Side chains at the interface of a minibinder and a Bacillales protein

The starting design is an 80-residue minibinder with three helices, set against an aminoglycoside phosphotransferase domain-containing protein from Bacillales. Every structure and every effect on binding described here comes from computational prediction, not from a laboratory test.

Target sequence: MKEGTFFLNSLEEVLSCWKQYDWEVKLKKVLNKKVKLVDEKIECLKNTREKTSIWKLILTDGREFIPIVLKIYKQPLKENHRLEINMYQKAYNIYQEFMPKLYWLEPNVNGEETWMFTECLQPLRGQIKLAPKHLEQIIPTVAKFHAITYDKRFLQHADLFDSSLPYFDSEEKVKERTKGIKKAKENLERAMKDPNLTELIAPRYKIIKKILKKGPVFFPEITESGQCLIHGDLHVHNICCENARDVENWKITLIDWESAKHYPCWYDLVVLVELLIDFRSDWQQSEEEIRRNCVQVYCEEMLKYGITFNEDPLNLLKKAYLQRTLEKKLSSHLQKVLGGGKSTLLKRYLEKIEVWGKELGLY

Starting design: ETPFDILEEAKEAVKEAVYKAFNEIIPKIEDPADREAFKKLKRAVGQAIFEVFQALRDAIEVIWYDGDWAELAKYLEDDN

This is the structural model for those sequences.
Amino acid sequence: MKEGTFFLNSLEEVLSCWKQYDWEVKLKKVLNKKVKLVDEKIECLKNTREKTSIWKLILTDGREFIPIVLKIYKQPLKENHRLEINMYQKAYNIYQEFMPKLYWLEPNVNGEETWMFTECLQPLRGQIKLAPKHLEQIIPTVAKFHAITYDKRFLQHADLFDSSLPYFDSEEKVKERTKGIKKAKENLERAMKDPNLTELIAPRYKIIKKILKKGPVFFPEITESGQCLIHGDLHVHNICCENARDVENWKITLIDWESAKHYPCWYDLVVLVELLIDFRSDWQQSEEEIRRNCVQVYCEEMLKYGITFNEDPLNLLKKAYLQRTLEKKLSSHLQKVLGGGKSTLLKRYLEKIEVWGKELGLY
Amino acid sequence: ETPFDILEEAKEAVKEAVYKAFNEIIPKIEDPADREAFKKLKRAVGQAIFEVFQALRDAIEVIWYDGDWAELAKYLEDDN
């Protein structure tokens, strides 16, 4: 590493460290099987300059192969990495059916790294061509997961979480939203002068400027109640399913828990449903039906857990979309295009700010 | 049945064929240092095969989903 991030590990370094420690003994206890690493089958799934690497390891008991995941974190741990580890160590007590099992956590490897070994589950990605109906197989699990900590229920489980868990109303998050809106105003002005953005922004410039003045909380009703532990990055690539070829009764688990937070429950549906619609042009001609069906499934499942909503659930989803977009995503996606990049979602964000902003009374 | 099933099968077939050649050669190498070097090469080639097939998977994903799923994941992970 000269001026940027450093790739965390090489394949040979992981193998060397494996041989140095008694992982097979520790994993024998957890798996209740005598296992050995098949070192020729190790694969690096991701090795980011952001201080993590992810490996698929294959163990054998002489009869079968047992895949496991190894996630390596560079010390000192970032807040989001501490949060993810806490999810597996403590929050797993209430979330066993929603996440991979933690096999072993080694907090200090060579004074430099934390190593976390977990169950390897099959990603939904690649098993089927995703269609809107498949969201209806995912959403019941999301609802069950949200219901455990919904509103005051979270207090029953607060001891499972520490200071790494973000809260919507924390001083840090209030400051972040205020800064995000200031940046959105600044980037909006820059976009009006940018030949790649002017045509897109000019028709809605005055509207967006007016709306942004109403921040940082645009819809108090979604923030004052209806909060729970959410996944925070709940897109289909973070979903595992061992039986995705079945027509129904999918067994869903979630991975990549580093974005978990205590936030409005609808934020997870914005990511799972609305952003997917925004990306799938072939779904957009039916978007109202897709949205309605997904919201209906979510609400039916939440009702099974004793949760009802005092406002039209479709409006709550739209409010969450706008709050999330206006507080952060508008600014970041404008910044990306201003910097010469591309944003598939920016046009949809702008259209929904205008259309739903009017529908929901922001202007 | 999906293109991703086909790619996974192809990846494993290619790894198996390459590994078969290594597995015939490595036990016949007398020098322990050379034997270990070939084991390391075998693992490096296996990782390279995985990375090639991951790139193919990413490219097909764009076509299969009629959109940039890899781009979507990047935008969602950029939670600044």

Target residues are always marked as such, and all others belong to the binder. On helix 1, K11 and K15 form salt bridges with target E43. On helix 2, R43 pairs with target E12 and D39, Q47 and F50 lie along a target strand, and D58 and E61 pair with target R125. Helix 3 sets W69, L72 and L76 against a largely nonpolar surface that includes target H235, V236, L276 and F279. Each mutant is made from the best design so far, called the parent, and compared with it.

Following E61N and W64E, predicted binding is greatly reduced. In the parent, these helix 2 residues have unequal roles: E61 forms a salt bridge with target R125, while W64 only grazes target K129. The mutant cannot be placed reliably, so its contacts are unknown. Losing the acid beside the arginine is a plausible cause, although W64E may contribute. The parent stays.

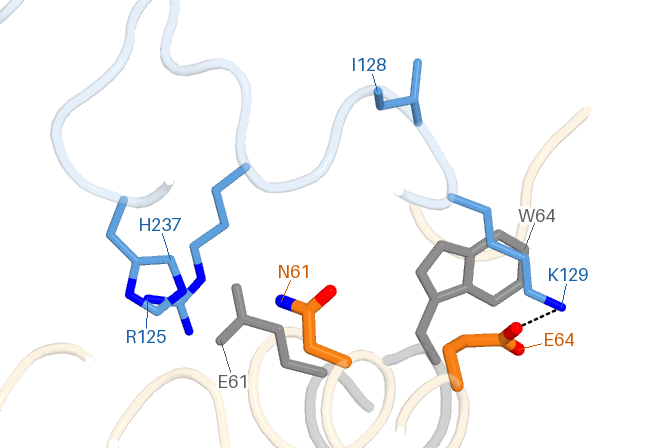
E61N and W64E near target R125, K129 and H237, with old side chains in gray, new ones in orange and target residues in blue. These views use one predicted model apiece and draw its polar contacts as dashes; the text follows the consensus of the predictions, so the two can differ.

For the Q47N and F50Y mutant, predicted affinity comes out far behind the parent's. On helix 2, Q47 hydrogen bonds to the backbone of target C44, and F50 rests on target E43 and L45. No dependable pose emerges for the mutant, which is dropped. Asparagine may be too short to reach the strand, or the tyrosine hydroxyl may fit poorly against it.

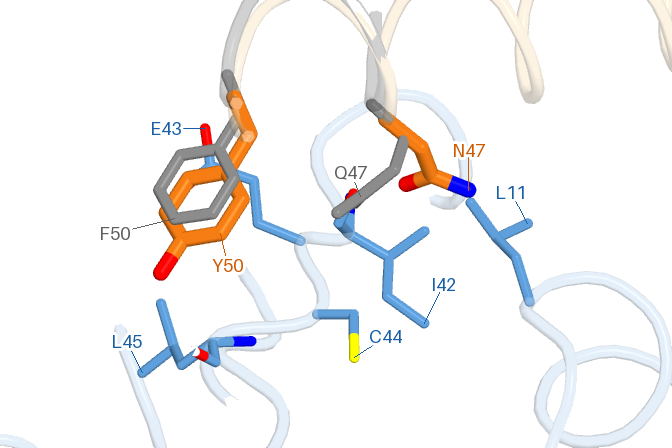
Q47N and F50Y, laid onto the parent's pose, beside target E43, C44 and L45.

Benchmarked against the parent, the K42L and L76N mutant ranks about equally for predicted binding. On helix 2, L42 still touches target E40 but loses the salt bridge. On helix 3, N76 gives up contact with target L275 and adds a hydrogen bond to target H235. New polar contacts, including a salt bridge from E16 to target K41, may offset the losses. Neither mutation is kept.

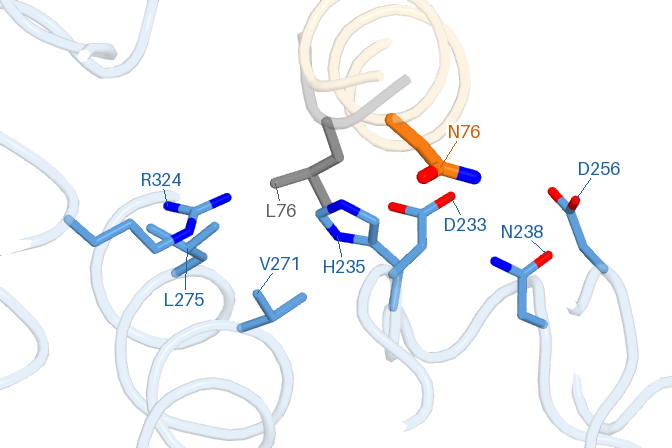
L76N among target D233, H235 and L275.

With F4M and D66S, modelled binding is essentially unaltered. Methionine on helix 1 lies against target G126, as phenylalanine does. In the loop before helix 3, serine removes a negative charge near target D282 but makes only glancing contact. Relieving that repulsion brings no evident benefit in this pairing, and the parent is retained.

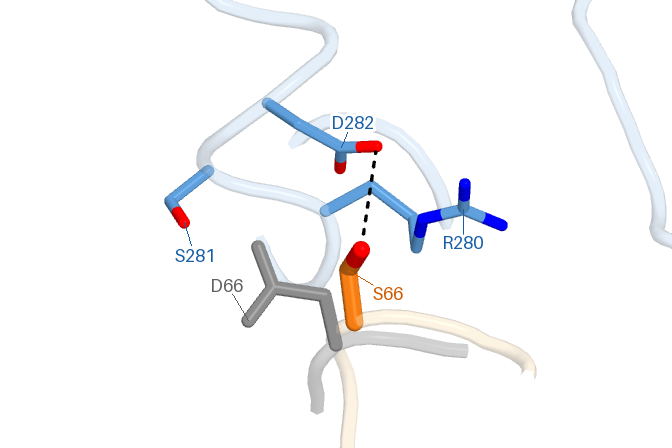
D66S beside target R280, S281 and D282.

The computed affinity of the D58Q, E61H and W69V mutant falls far behind that of the parent. It removes both helix 2 acids that pair with target R125, and shrinks a helix 3 side chain that spans target L130, V236, H237 and L276. Its position on the target is uncertain, and either lost charge pairing or lost packing could be responsible. It is discarded.

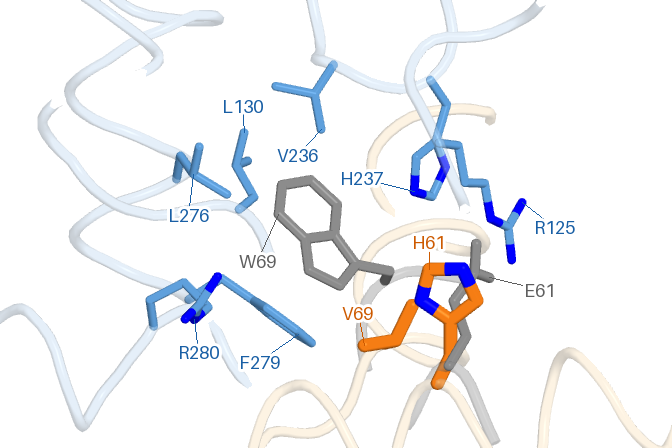
W69V and E61H with target R125, L130, V236, H237 and L276.

Against the parent, the K15Y, K40E and L76H mutant ranks much lower for predicted binding. In the parent, K15 pairs with target E43, K40 on helix 2 lies against target E12, and L76 touches target H235 and L275. With no trustworthy mutant structure, we can only infer the costs: a missing salt bridge, an acid placed near another acid, or a polar ring ill suited to the leucine's site. The parent stands.

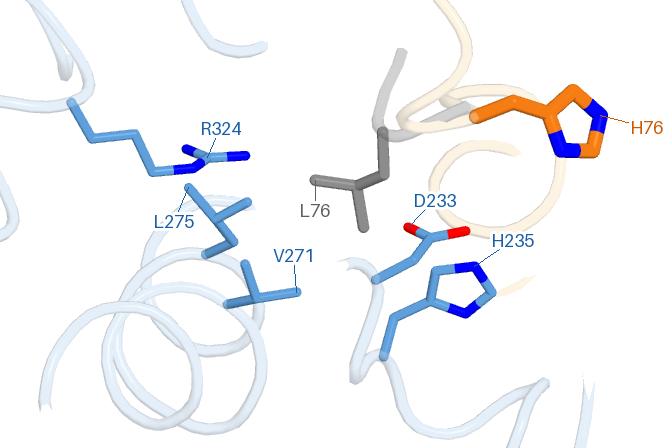
L76H near target D233, H235 and L275.

Following E61P and W64F, predicted binding drops sharply. The salt bridge from position 61 to target R125 is no longer possible, and proline, which lacks a backbone amide hydrogen, may distort helix 2. Phenylalanine seems the milder change, since W64 only brushes target K129, but the effects cannot be separated. The mutant has no reliable placement and is set aside.

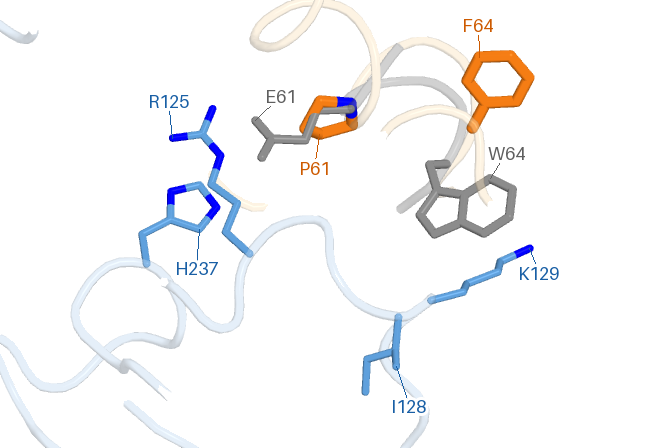
E61P and W64F, laid onto the parent's pose, near target R125, I128 and K129.

The predicted affinity of the Q47I and D68M mutant comes out far behind the parent's. The isoleucine side chain cannot replace glutamine's hydrogen bond to target C44. In the loop, D68 lies against target F279, but what methionine does there is unknown because the pose is unresolved. The result again suggests that the glutamine matters, without clearing D68M. The parent is unchanged.

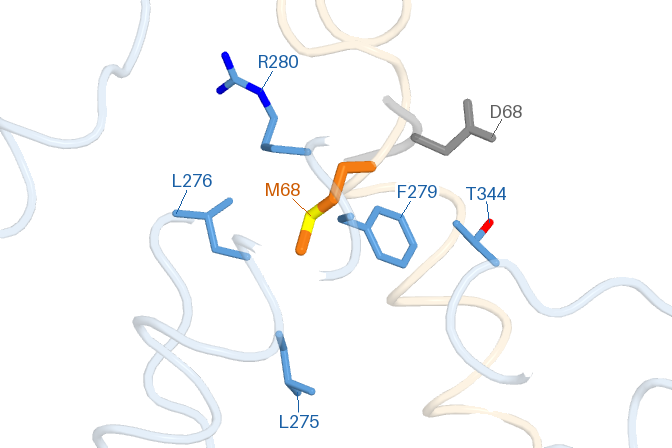
D68M, laid onto the parent's pose, near target F279, R280 and T344.

Benchmarked against the parent, the F4A and L76I mutant ranks higher for predicted binding. A4 still touches target G126, so that contact needs no large ring. I76 keeps target H235 and trades target L275 for target H237. Elsewhere, D68 gains a salt bridge with target R280, and W69 a hydrogen bond to the backbone of target I128. The shape of isoleucine may seat helix 3 better, though either mutation could account for the gain. This mutant becomes the parent.

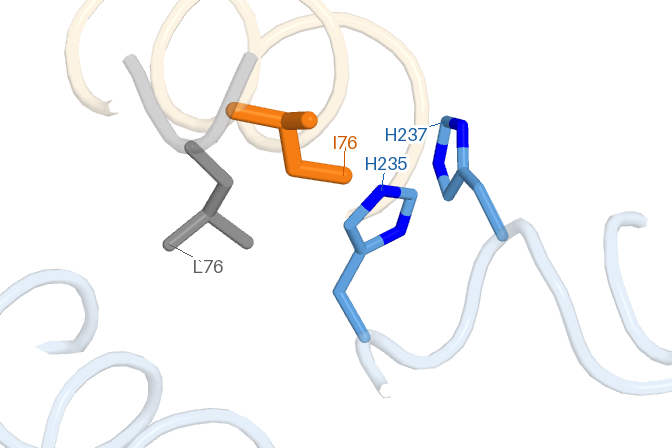
L76I against target H235 and H237, with the old binder laid onto the new pose.

After E12K and E61K, modelled binding is greatly reduced. Both mutations reverse a charge that has a basic partner: E12 on helix 1 pairs with target K41, despite lying near target E43, and E61 pairs with target R125. Lysines could turn both attractions into repulsions, although the mutant's placement is too uncertain to show it. Neither is carried forward.

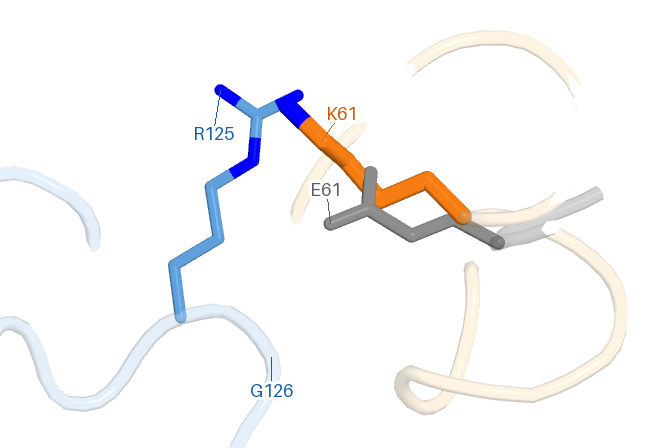
E61K, laid onto the parent's pose, beside target R125 and G126.

The computed affinity of the Y65Q, W69M and L72F mutant comes out ahead of the parent's. At the end of helix 2, Y65 hydrogen bonds to the backbone of target G126, whereas Q65 bonds to the backbones of target I128 and L130. M69 gives up the tryptophan's broad contacts and settles against target L130, L276 and R280. F72 keeps target L276 and F279 and exchanges target V236 and H237 for target H235. The binder shifts, so the gain may reflect a better joint fit. All three mutations pass into the new parent.

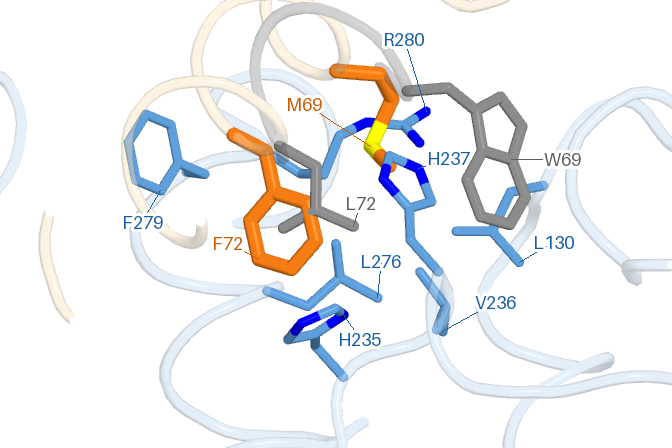
W69M and L72F among target L130, H235, L276, F279 and R280, with the old binder laid onto the new pose.

Set against the parent, the D66G and D68N mutant ranks higher for predicted binding. Both loop aspartates sit near target D282 in the parent. G66 makes little contact, while N68 moves from target R280 and S281 to target F279, forming a hydrogen bond between the backbones. Less repulsion or a more pliable loop may outweigh the loss of the salt bridge between E61 and target R125, which still touch. Both mutations are kept.

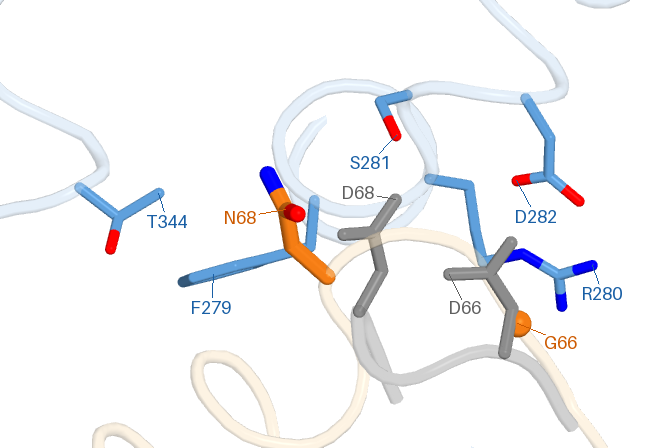
D66G and D68N beside target F279, R280, S281 and D282.

Following K11R and E61R, predicted binding is much weaker. R11 preserves the lysine's salt bridge with target E43, but R61 puts a positive charge against target R125, where the glutamate lay. That repulsion is the likelier cause, though Y19 also loses its hydrogen bond to the backbone of target E40. The parent stays.

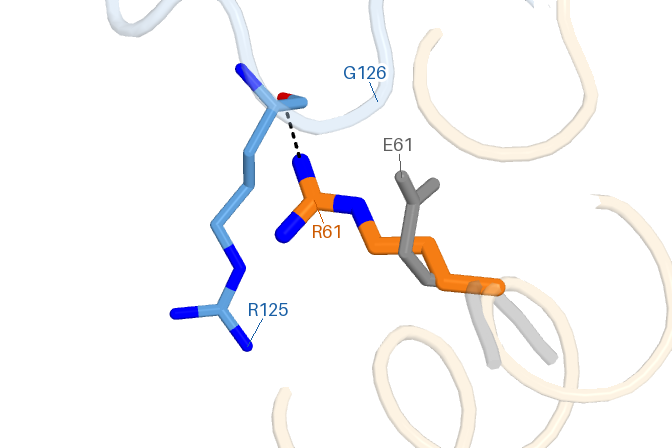
E61R beside target R125 and G126.

The modelled affinity of the A4F, Q54R and N80H mutant comes out behind the parent's. F4 touches target G126, as alanine does. On helix 2, where Q54 has no steady partner, R54 pairs with target E43 and bonds to the backbone of target C44. At the chain's end, N80 grazes target K46, while H80 hydrogen bonds to target D233. Added contacts need not help: K15 loses its salt bridge with target E43, perhaps through competition with R54. The mutant is dropped.

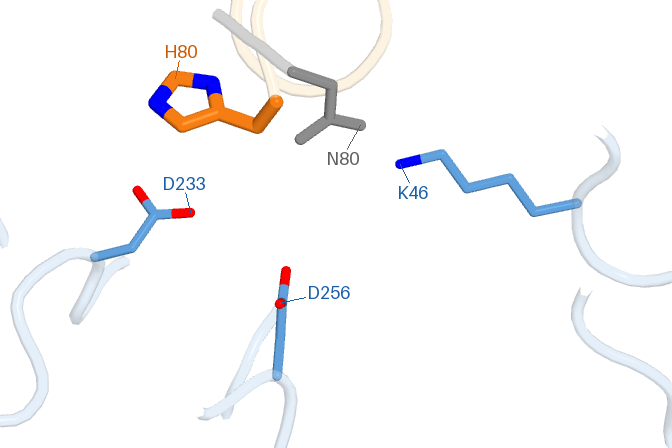
N80H near target K46, D233 and D256.

Benchmarked against the parent, the E16A and A73I mutant ranks higher for predicted binding. Position 16 on helix 1 has no lasting target contact before or after. On helix 3, A73 has none either, and I73 only skims target R125 and H237. These contacts do not explain the gain. The effect may be indirect, since A4 acquires a backbone hydrogen bond with target G126. This mutant becomes the parent.

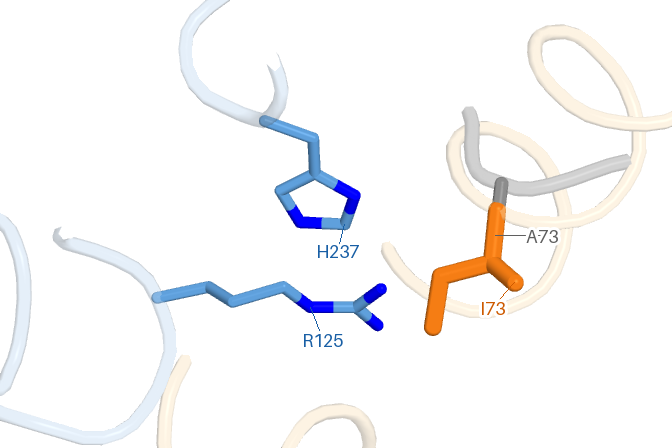
A73I near target R125 and H237.

With Q65E and N68D, computed binding is about the same. E65 gains a salt bridge with target R280 but loses the hydrogen bond to the backbone of target I128, and the two may cancel. D68 retains the backbone bond to target F279, which evidently does not require asparagine, and also touches target T344. Neither mutation is kept.

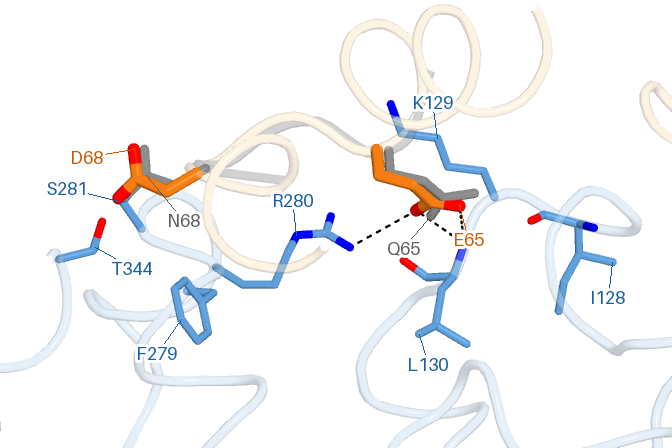
Q65E and N68D among target I128, L130, F279, R280 and T344.

The best design overall carries F4A, E16A, Y65Q, D66G, D68N, W69M, L72F, A73I and L76I. Its predicted binding is far better than that of the starting design, and its interface is modelled with confidence.

Final design: ETPADILEEAKEAVKAAVYKAFNEIIPKIEDPADREAFKKLKRAVGQAIFEVFQALRDAIEVIWQGGNMAEFIKYIEDDN

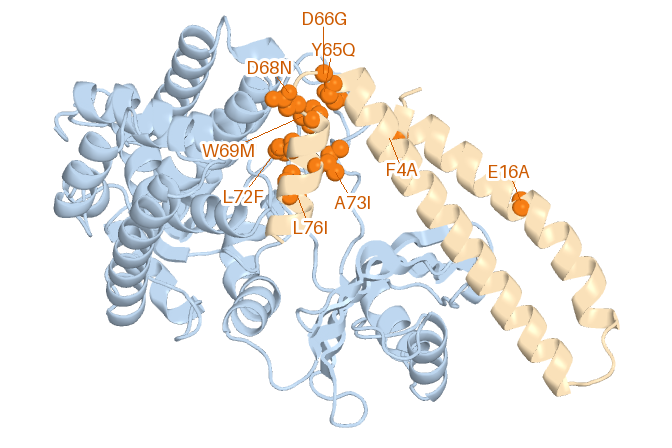
The final complex, with the target in pale blue, the binder in pale orange and the side chains that differ from the start as orange spheres.

The predictions favor acids at positions 58 and 61, facing target R125. Every mutant that replaces E61 fares far worse, though each also carries another change. Along the target strand they favor glutamine at 47 for its hydrogen bond and phenylalanine at 50 for packing, with basic residues at 11 and 15 beside target E43. R43 also pairs with target E12 and D39 in the final model, but its importance is untested.

Around the turn into helix 3, the favored design has a polar side chain at 65 that reaches the target backbone, glycine at 66, and a backbone bond from 68 to target F279. Helix 3 does best with the nonpolar set M69, F72, I73 and I76, which together with Y75 covers the surface around target H235, H237 and F279. These preferences come from combined mutations, so no single residue is established as their cause. The predictions argue against removing or reversing the charge at 61, putting proline in helix 2, and disturbing the residues that meet target E43 and C44.